Engineer: A phenylalanine sits in a loop beside the helices of this site on ribonuclease VapC, from Pseudomonadota.

The target is: MYLIDTNIIIYHLANMPQAVYFLDNHRNQLAISTITVAEVLSFPMNDETLATMHRFLEDNFTWLDVSRDIVLKTAEIRRQKKTKTPDALIAATALQHGLILVSRNEKDFKHLPLKLINPMGN

The starting nanobody, numbered sequentially, is: QVQLQESGGGLVQAGGSLRLSCVASGRTLSDSINVWFRQAPGKERKFVAAIVGGETYYAESVKGRFTISRDNAKNTVHLQMNSLKPEDTAVYYCHSVRLLTREDYWGKGTQVTVSS

Computed backbone of the complex, before any changes:
């Protein structure tokens, strides 16, 4: 199962082929953090577009809540290396669930003991 | 019916600035994700920046130097490019994707050339 970072969702919304193909090829294996859901659904949108976006996230991803264990892991990550809280939360979610992180932001995660795929390449 | 027209490209010395504009006709940009891409000669088209709902996203290579913005009243997306480098030389394309339908539209591009 793959944990999809917010930047990959943005690239998918922008119809970038690498993101579209990755998500299509791994249907039923996709997860997102509820932090990512909050980020995406906070865009100012009319009601019809918001409902469409909400349904997209519901239909295509398993939603993973930010548990207490994830919060504690997040704090540990941030103590080891200066990392923005949203990035550390995503990494902690991947570590806690044993998931492959899918993200464009390779540099911020290379020091962590997690598997990373960047479908966008460079 | 939807048309995107880029402007503001040109020749500039390294360290200089340019402001690109993309004007849409036929549909509003406010219901869309709007993206700037660039394509250097012989290379793939690459993501530069995106704006959706007032939130902005940048390629690492341009973060801190480029600013994307949207003027909904003028139906225009801008890319302010500061501290330009020769490696920023490319054709810059405006791209818009409607969030509701996923229909996408491309401009024809504007050339940016940064001399050393």
């Amino acid at each position: 199962m793959y944990l999809i970072d917010t930047n990959i969702i943005i690239y998918h919304l922008a119809n970038m082929p690498q993101a579209v193909y990755f998500l299509d090829n791994h249907r039923n294996q996709l997860a997102i953090s509820t932090i990512t859901v909050a980020e995406v659904l906070s865009f100012p949108m009319n009601d019809e577009t918001l409902a469409t976006m909400h349904r997209f996230l519901e239909d295509n991803f398993t939603w993973l809540d930010v548990s207490r264990d994830i919060v504690l892991k997040t704090a540990e990550i941030r103590r080891q290396k200066k990392t923005k809280t949203p990035d550390a939360l995503i990494a902690a979610t991947a570590l806690q669930h044993g998931l492959i992180l899918v993200s464009r932001n390779e540099k911020d995660f290379k020091h962590l003991p997690l598997k990373l795929i960047n479908p966008m390449g460079n | 019916q939807v048309q995107l027209q880029e402007s503001g490209g040109g020749l500039v010395q390294a360290g200089g600035s340019l402001r690109l504009s993309c004007v849409a006709s036929g549909r509003t940009l406010s219901d869309s994700i709007n993206v700037w891409f660039r394509q250097a000669p012989g290379k793939e088209r690459k993501f530069v920046a995106a704006i959706v709902g007032g939130e902005t996203y940048y390629a690492e290579s341009v973060k801190g130097r480029f600013t994307i913005s949207r003027d909904n009243a003028k139906n225009t997306v801008h890319l302010q490019m500061n501290s330009l480098k020769p490696e920023d030389t490319a054709v810059y394309y405006c791209h818009s994707v409607r969030l509701l339908t996923r229909e996408d539209y491309w401009g024809k591009g504007t050339q940016v050339t940064v001399s050393s």

Analyst: That is target F43, met by binder V52 and E55. All structures and binding effects here are computed, not measured. Each candidate changes the incumbent, the best binder so far.

Engineer: What do D31Y and L100F do to the strength of the complex?

Analyst: Weaken it greatly, in the prediction. Binder D31 has no steady contact, while L100 rests against target E48, T49 and T52. The candidate cannot be placed reliably, so neither larger side chain can be blamed.

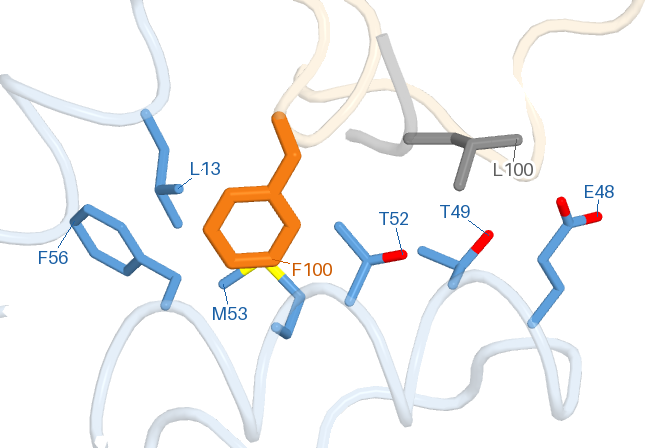
L100F on the earlier pose near target E48, T49 and T52, with the old side chain gray, the new orange and the target blue. The close-ups each come from a single predicted structure, whose polar contacts are dashed; the text goes by what most predictions agree on, which may be fewer bonds.

Engineer: So if I introduce E55I and D104H, does binding go down?

Analyst: Yes, predicted binding drops steeply. Binder E55 lies against target F43, and D104 grazes target N15. Both acids go, but the uncertain pose hides which matters.

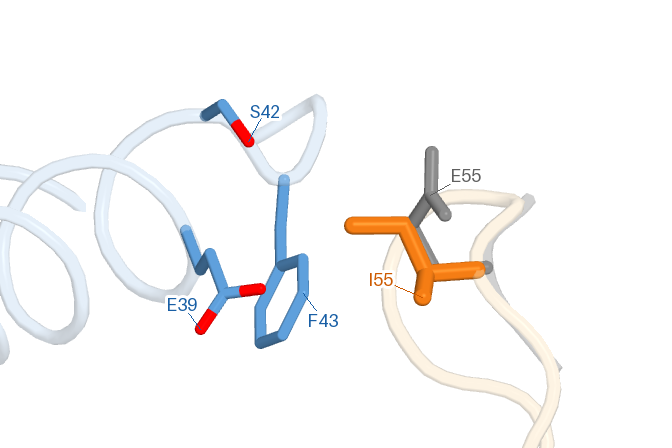
E55I on the earlier pose near target E39 and F43.

Engineer: Y57V and L99M: keep or toss?

Analyst: Toss; modelled binding is far worse. Binder Y57 covers target I10, and L99 meets target L13 and M45. Reshaping these hydrophobic contacts leaves no dependable pose.

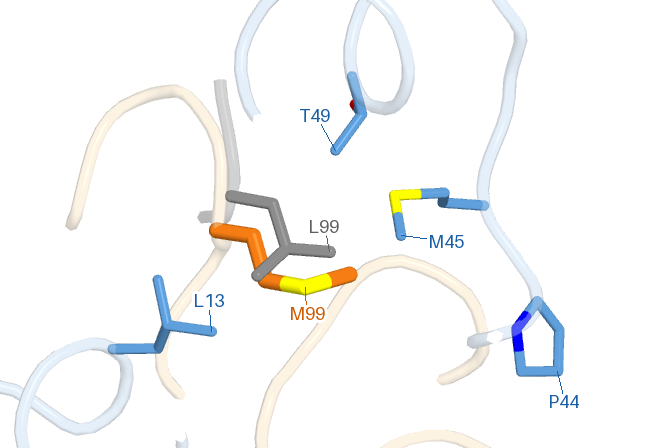
L99M beside target L13 and M45.

Engineer: Does the D31Y, T56A variant lose affinity?

Analyst: Yes, heavily, by prediction, and its placement is unclear. Neither original residue holds the target steadily, so contacts don't explain it.

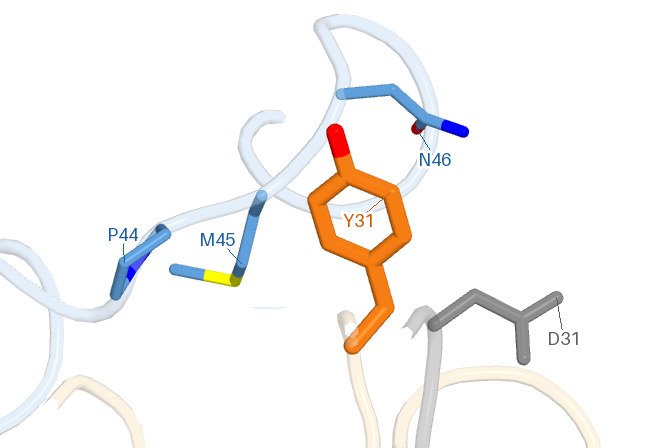
D31Y near target P44, M45 and N46.

Engineer: True or false: with Y57F and R102I, it no longer binds as well as the incumbent.

Analyst: True; expected binding is far poorer, with no settled pose. Binder R102 hydrogen-bonds to target N15 and the H12 backbone. Isoleucine's side chain cannot, though Y57's lost hydroxyl might also matter.

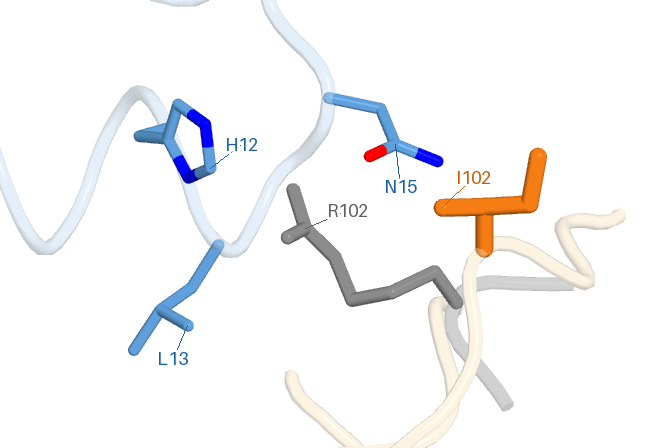
R102I on the earlier pose near target H12, L13 and N15.

Engineer: What do V52L and Y57D do?

Analyst: Nothing notable to predicted binding, so the incumbent stays. Binder L52 still meets target F43. D57 trades target I10 for hydrogen bonds to N7 and Y11 and a salt bridge with R104. Binder L99 loses target M45, so gains and losses may cancel.

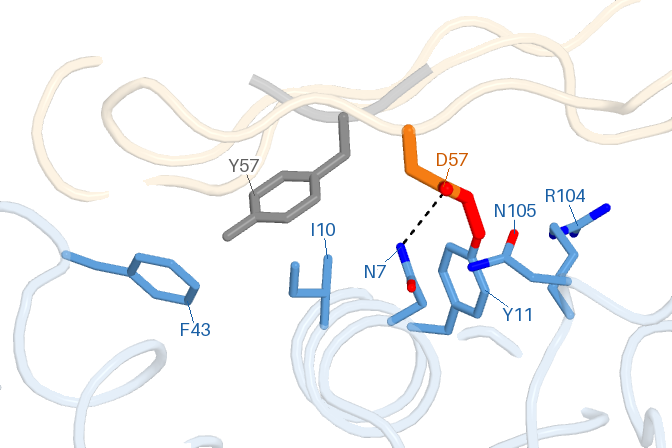
Y57D among target N7, I10, Y11 and R104.

Engineer: If I introduce V52F and V97T, does binding go down?

Analyst: Yes, sharply, in the model, and the pose is unresolved. Binder V52 touches target F43, and V97 touches target A14. Extra bulk or a hydroxyl could disturb these nonpolar contacts.

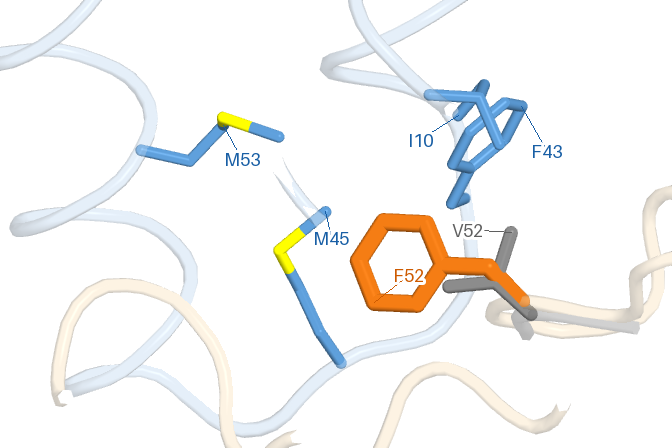
V52F near target I10 and F43.

Engineer: D31N and E55R: keep or toss?

Analyst: Toss; predicted binding worsens greatly. The changes neutralize a binder acid with no steady contact and reverse the charge beside target F43. No trustworthy pose emerges to explain the loss.

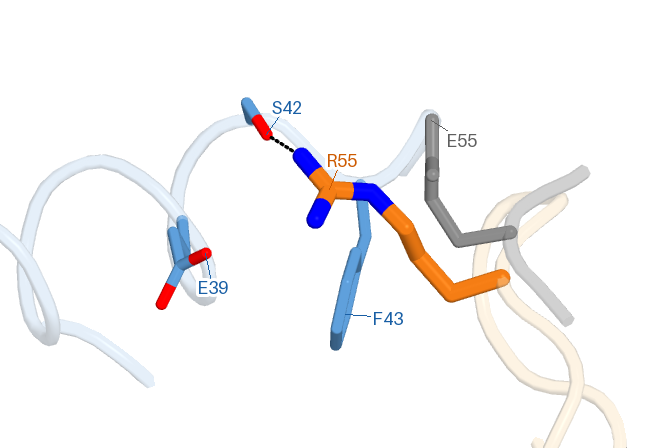
E55R near target E39 and F43.

Engineer: Does the L99M, R102H variant lose affinity?

Analyst: Yes, a large computed loss, without a credible pose. Histidine may be too short for arginine's bonds to target H12 and N15, but methionine also alters the contact with target L13 and M45.

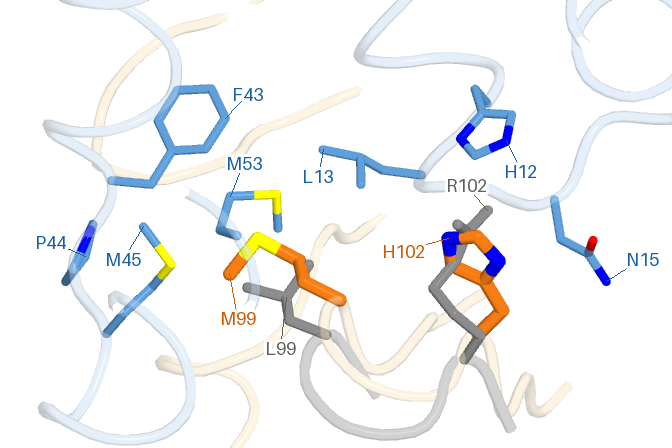
R102H and L99M near target H12, L13, N15 and M45.

Engineer: True or false: with E55R and Y57D, it binds less well.

Analyst: False; it is predicted to bind better and becomes the incumbent. Where E55 met target F43, R55 lies along target T6 and I10, hydrogen-bonds to N7 and forms a salt bridge with E39. Binder D57 hydrogen-bonds to target N7 and Y11. Neither change helped with its earlier partner, so they may work together around N7.

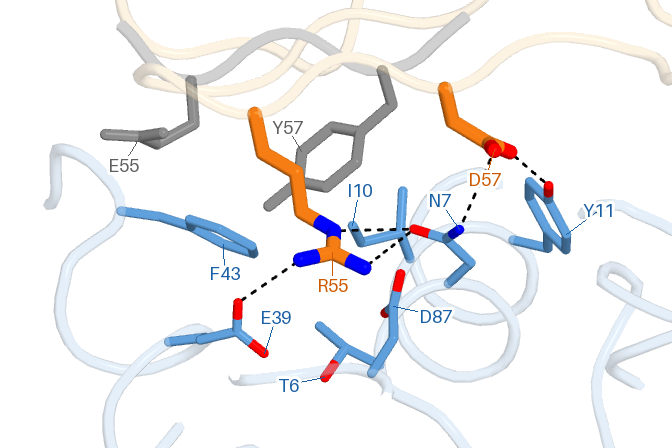
E55R and Y57D beside target T6, N7, I10, Y11 and E39.

Engineer: What do I33W and V52M do?

Analyst: Weaken the modelled complex greatly, and shift the pose. Binder I33 covers target I10, L13 and A14, whereas W33 meets F43. Binder M52 leaves target F43 for Y11 and A14, keeping I10. The larger pair probably cannot fit the original arrangement.

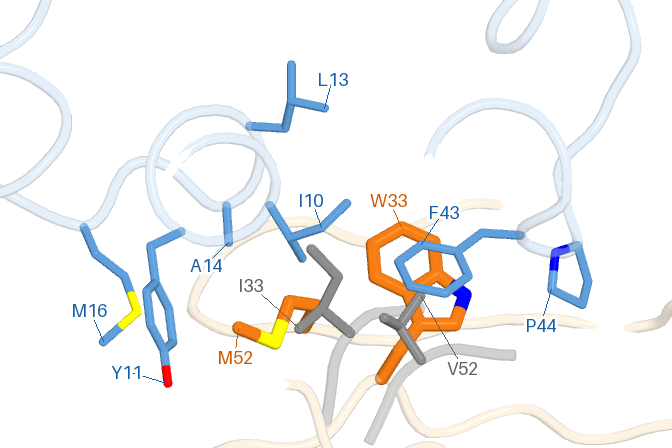
I33W and V52M near target I10, L13, A14 and F43.

Engineer: If I introduce S30T and L99G, does binding go down?

Analyst: Yes, predicted binding drops. Either residue at binder position 30 only brushes target P44. L99 now leans on target F43, whereas glycine just grazes L13, so lost hydrophobic contact is a plausible cause.

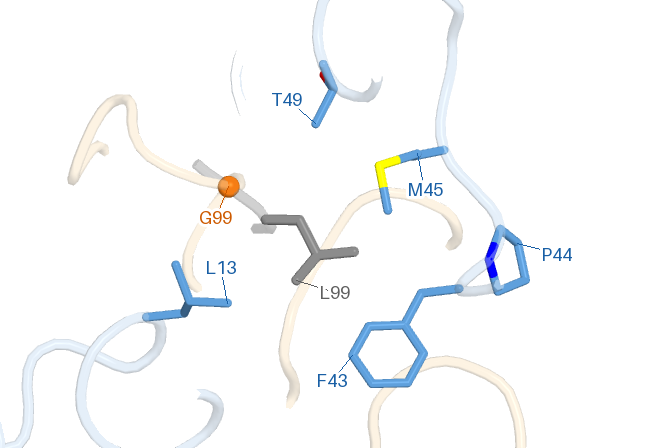
L99G near target L13 and F43.

Engineer: D57Y and L99P: keep or toss?

Analyst: Toss; expected binding is much worse, and the placement doubtful. The changes remove the carboxylate bonded to target N7 and Y11 and the leucine against target F43. Either could be responsible.

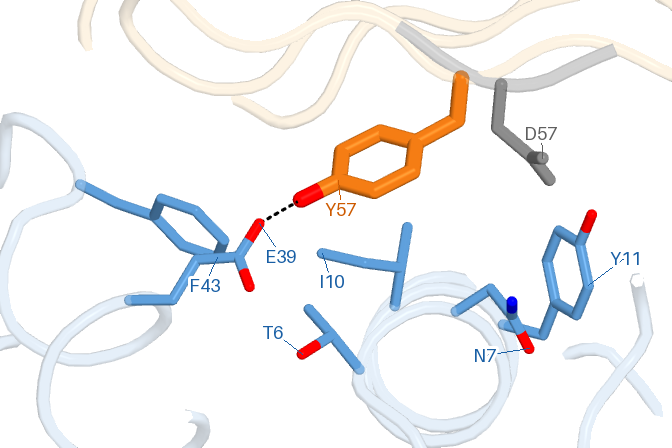
D57Y near target N7, I10 and Y11.

Engineer: Does the S30E, L99P variant lose affinity?

Analyst: No, it gains predicted affinity, and both changes carry forward. Binder E30, like serine, only skims target P44. P99 gives up target F43 for light contact with L13, T49 and M53. Binder L100 gains target L13 and F56, although R102 loses hydrogen bonds. Proline may stiffen CDR3 usefully, which casts suspicion on D57Y in the previous candidate.

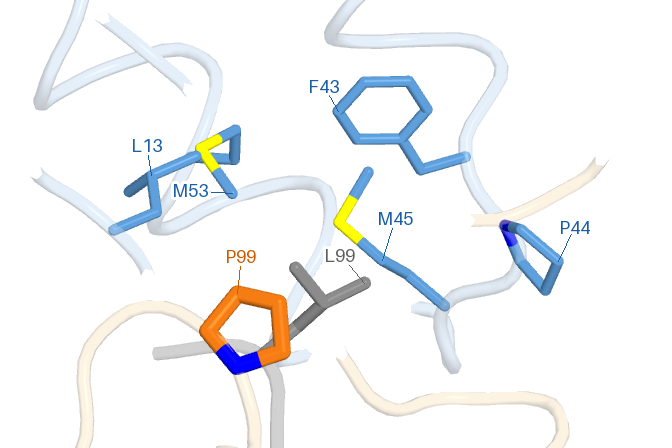
L99P near target L13, F43 and M53.

Engineer: True or false: with G53K and P99L, it binds less well.

Analyst: True, far less well by prediction, with no clear pose. Binder G53, close to target P44, gains a long charged side chain, while CDR3 loses its proline near target L13. Crowding or loop flexibility could be responsible.

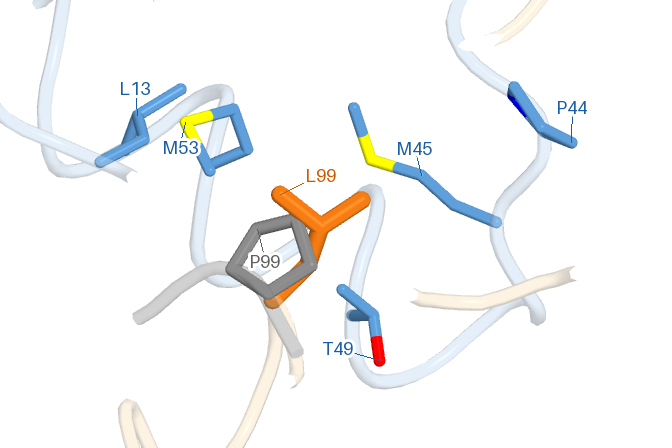
P99L near target L13, T49 and M53.

Engineer: What do I33W and P99V do?

Analyst: Weaken predicted binding severely. The binder sits differently: W33 loses target A14 and reaches F43, P44 and M45, while V99 moves to target N7, I10 and Y11. Both candidates with W33 change pose, suggesting tryptophan is too large.

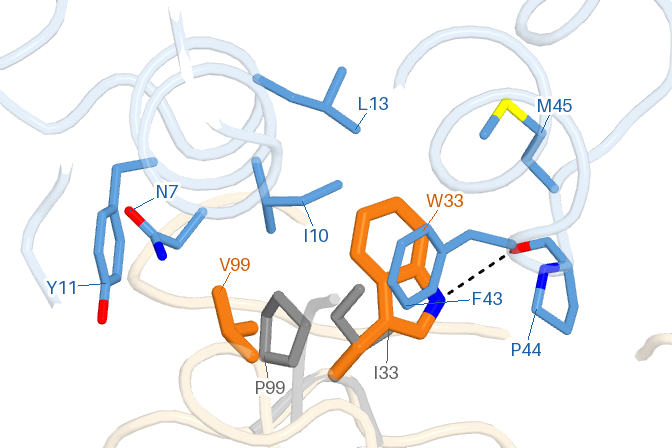
I33W and P99V near target N7, I10, Y11 and F43, with the old binder laid onto the new pose.

Engineer: If I introduce R55Y and D57S, does binding go down?

Analyst: Yes, drastically in the model, and the pose is uncertain. Tyrosine cannot replace the salt bridge to target E39, and serine may not reach target N7 and Y11.

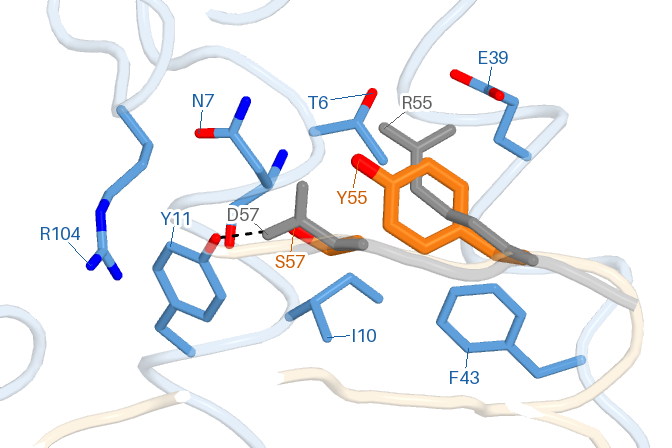
R55Y and D57S near target N7, Y11 and E39.

Engineer: G54D and L100F: keep or toss?

Analyst: Keep; predicted binding improves, making this the incumbent. Binder position 54 has no steady contact before or after. F100 meets target L13, T52, M53 and F56, as leucine did, and its ring may fill that largely hydrophobic patch better. Binder D104 also gains a hydrogen bond to target N15. L100F fared badly alongside D31Y, so context seems to matter, and G54D may contribute.

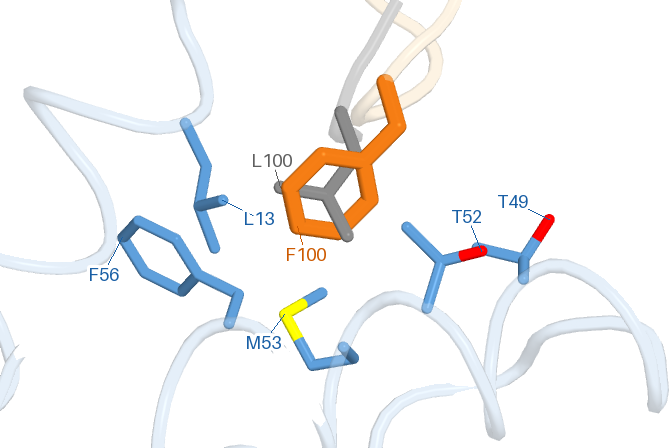
L100F against target L13, T52, M53 and F56.

Engineer: Does the D57Y, F100L variant lose affinity?

Analyst: Yes, the predicted loss is large. Binder L100 keeps the same partners. Y57 touches target I10 and hydrogen-bonds to E39, but forfeits aspartate's bonds to N7, Y11 and R104. Binder R55 also loses target T6 and N7. That disrupted network is the likelier cause.

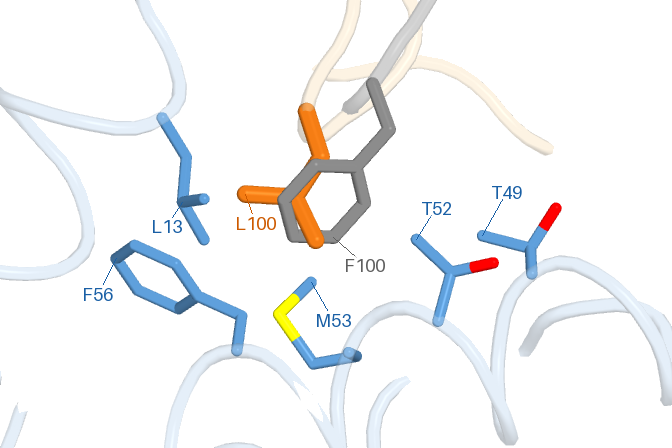
F100L against target L13, T52, M53 and F56.

Engineer: Which design comes out best?

Analyst: The one carrying S30E, G54D, E55R, Y57D, L99P and L100F, predicted to bind far better than the start, with a confidently modelled interface.

Its sequence is: QVQLQESGGGLVQAGGSLRLSCVASGRTLEDSINVWFRQAPGKERKFVAAIVGDRTDYAESVKGRFTISRDNAKNTVHLQMNSLKPEDTAVYYCHSVRPFTREDYWGKGTQVTVSS

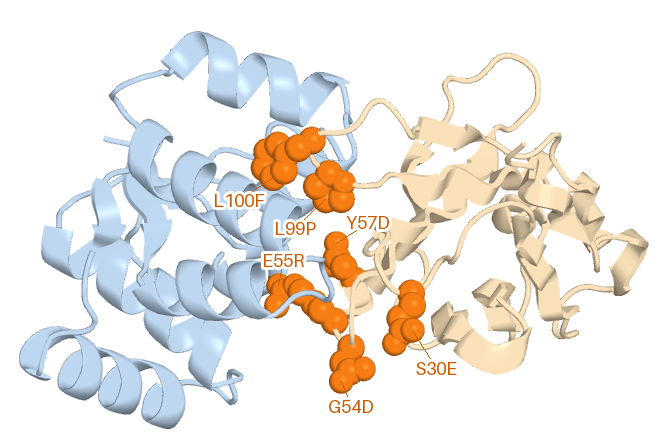
The final complex, with the target pale blue, the binder pale orange and changed side chains as orange spheres.

Engineer: What does this target want from a binder?

Analyst: The predictions favor a charged CDR2 pair: arginine at 55 for target E39 and N7, and aspartate at 57 for target N7, Y11 and R104. In CDR3, they favor proline at 99 and phenylalanine at 100 against the target's L13 and M53 patch.

Compact binder residues I33, V52 and V97 cover target I10, A14 and F43. Framework F37 and F47 meet target M16, and framework E60 pairs with target K107.

Avoid tryptophan at 33, tyrosine at 57 alongside R55, and replacing P99. Changes at 31 and 102 also appear only in much poorer candidates. Every change came with a partner, so these individual preferences remain inferences.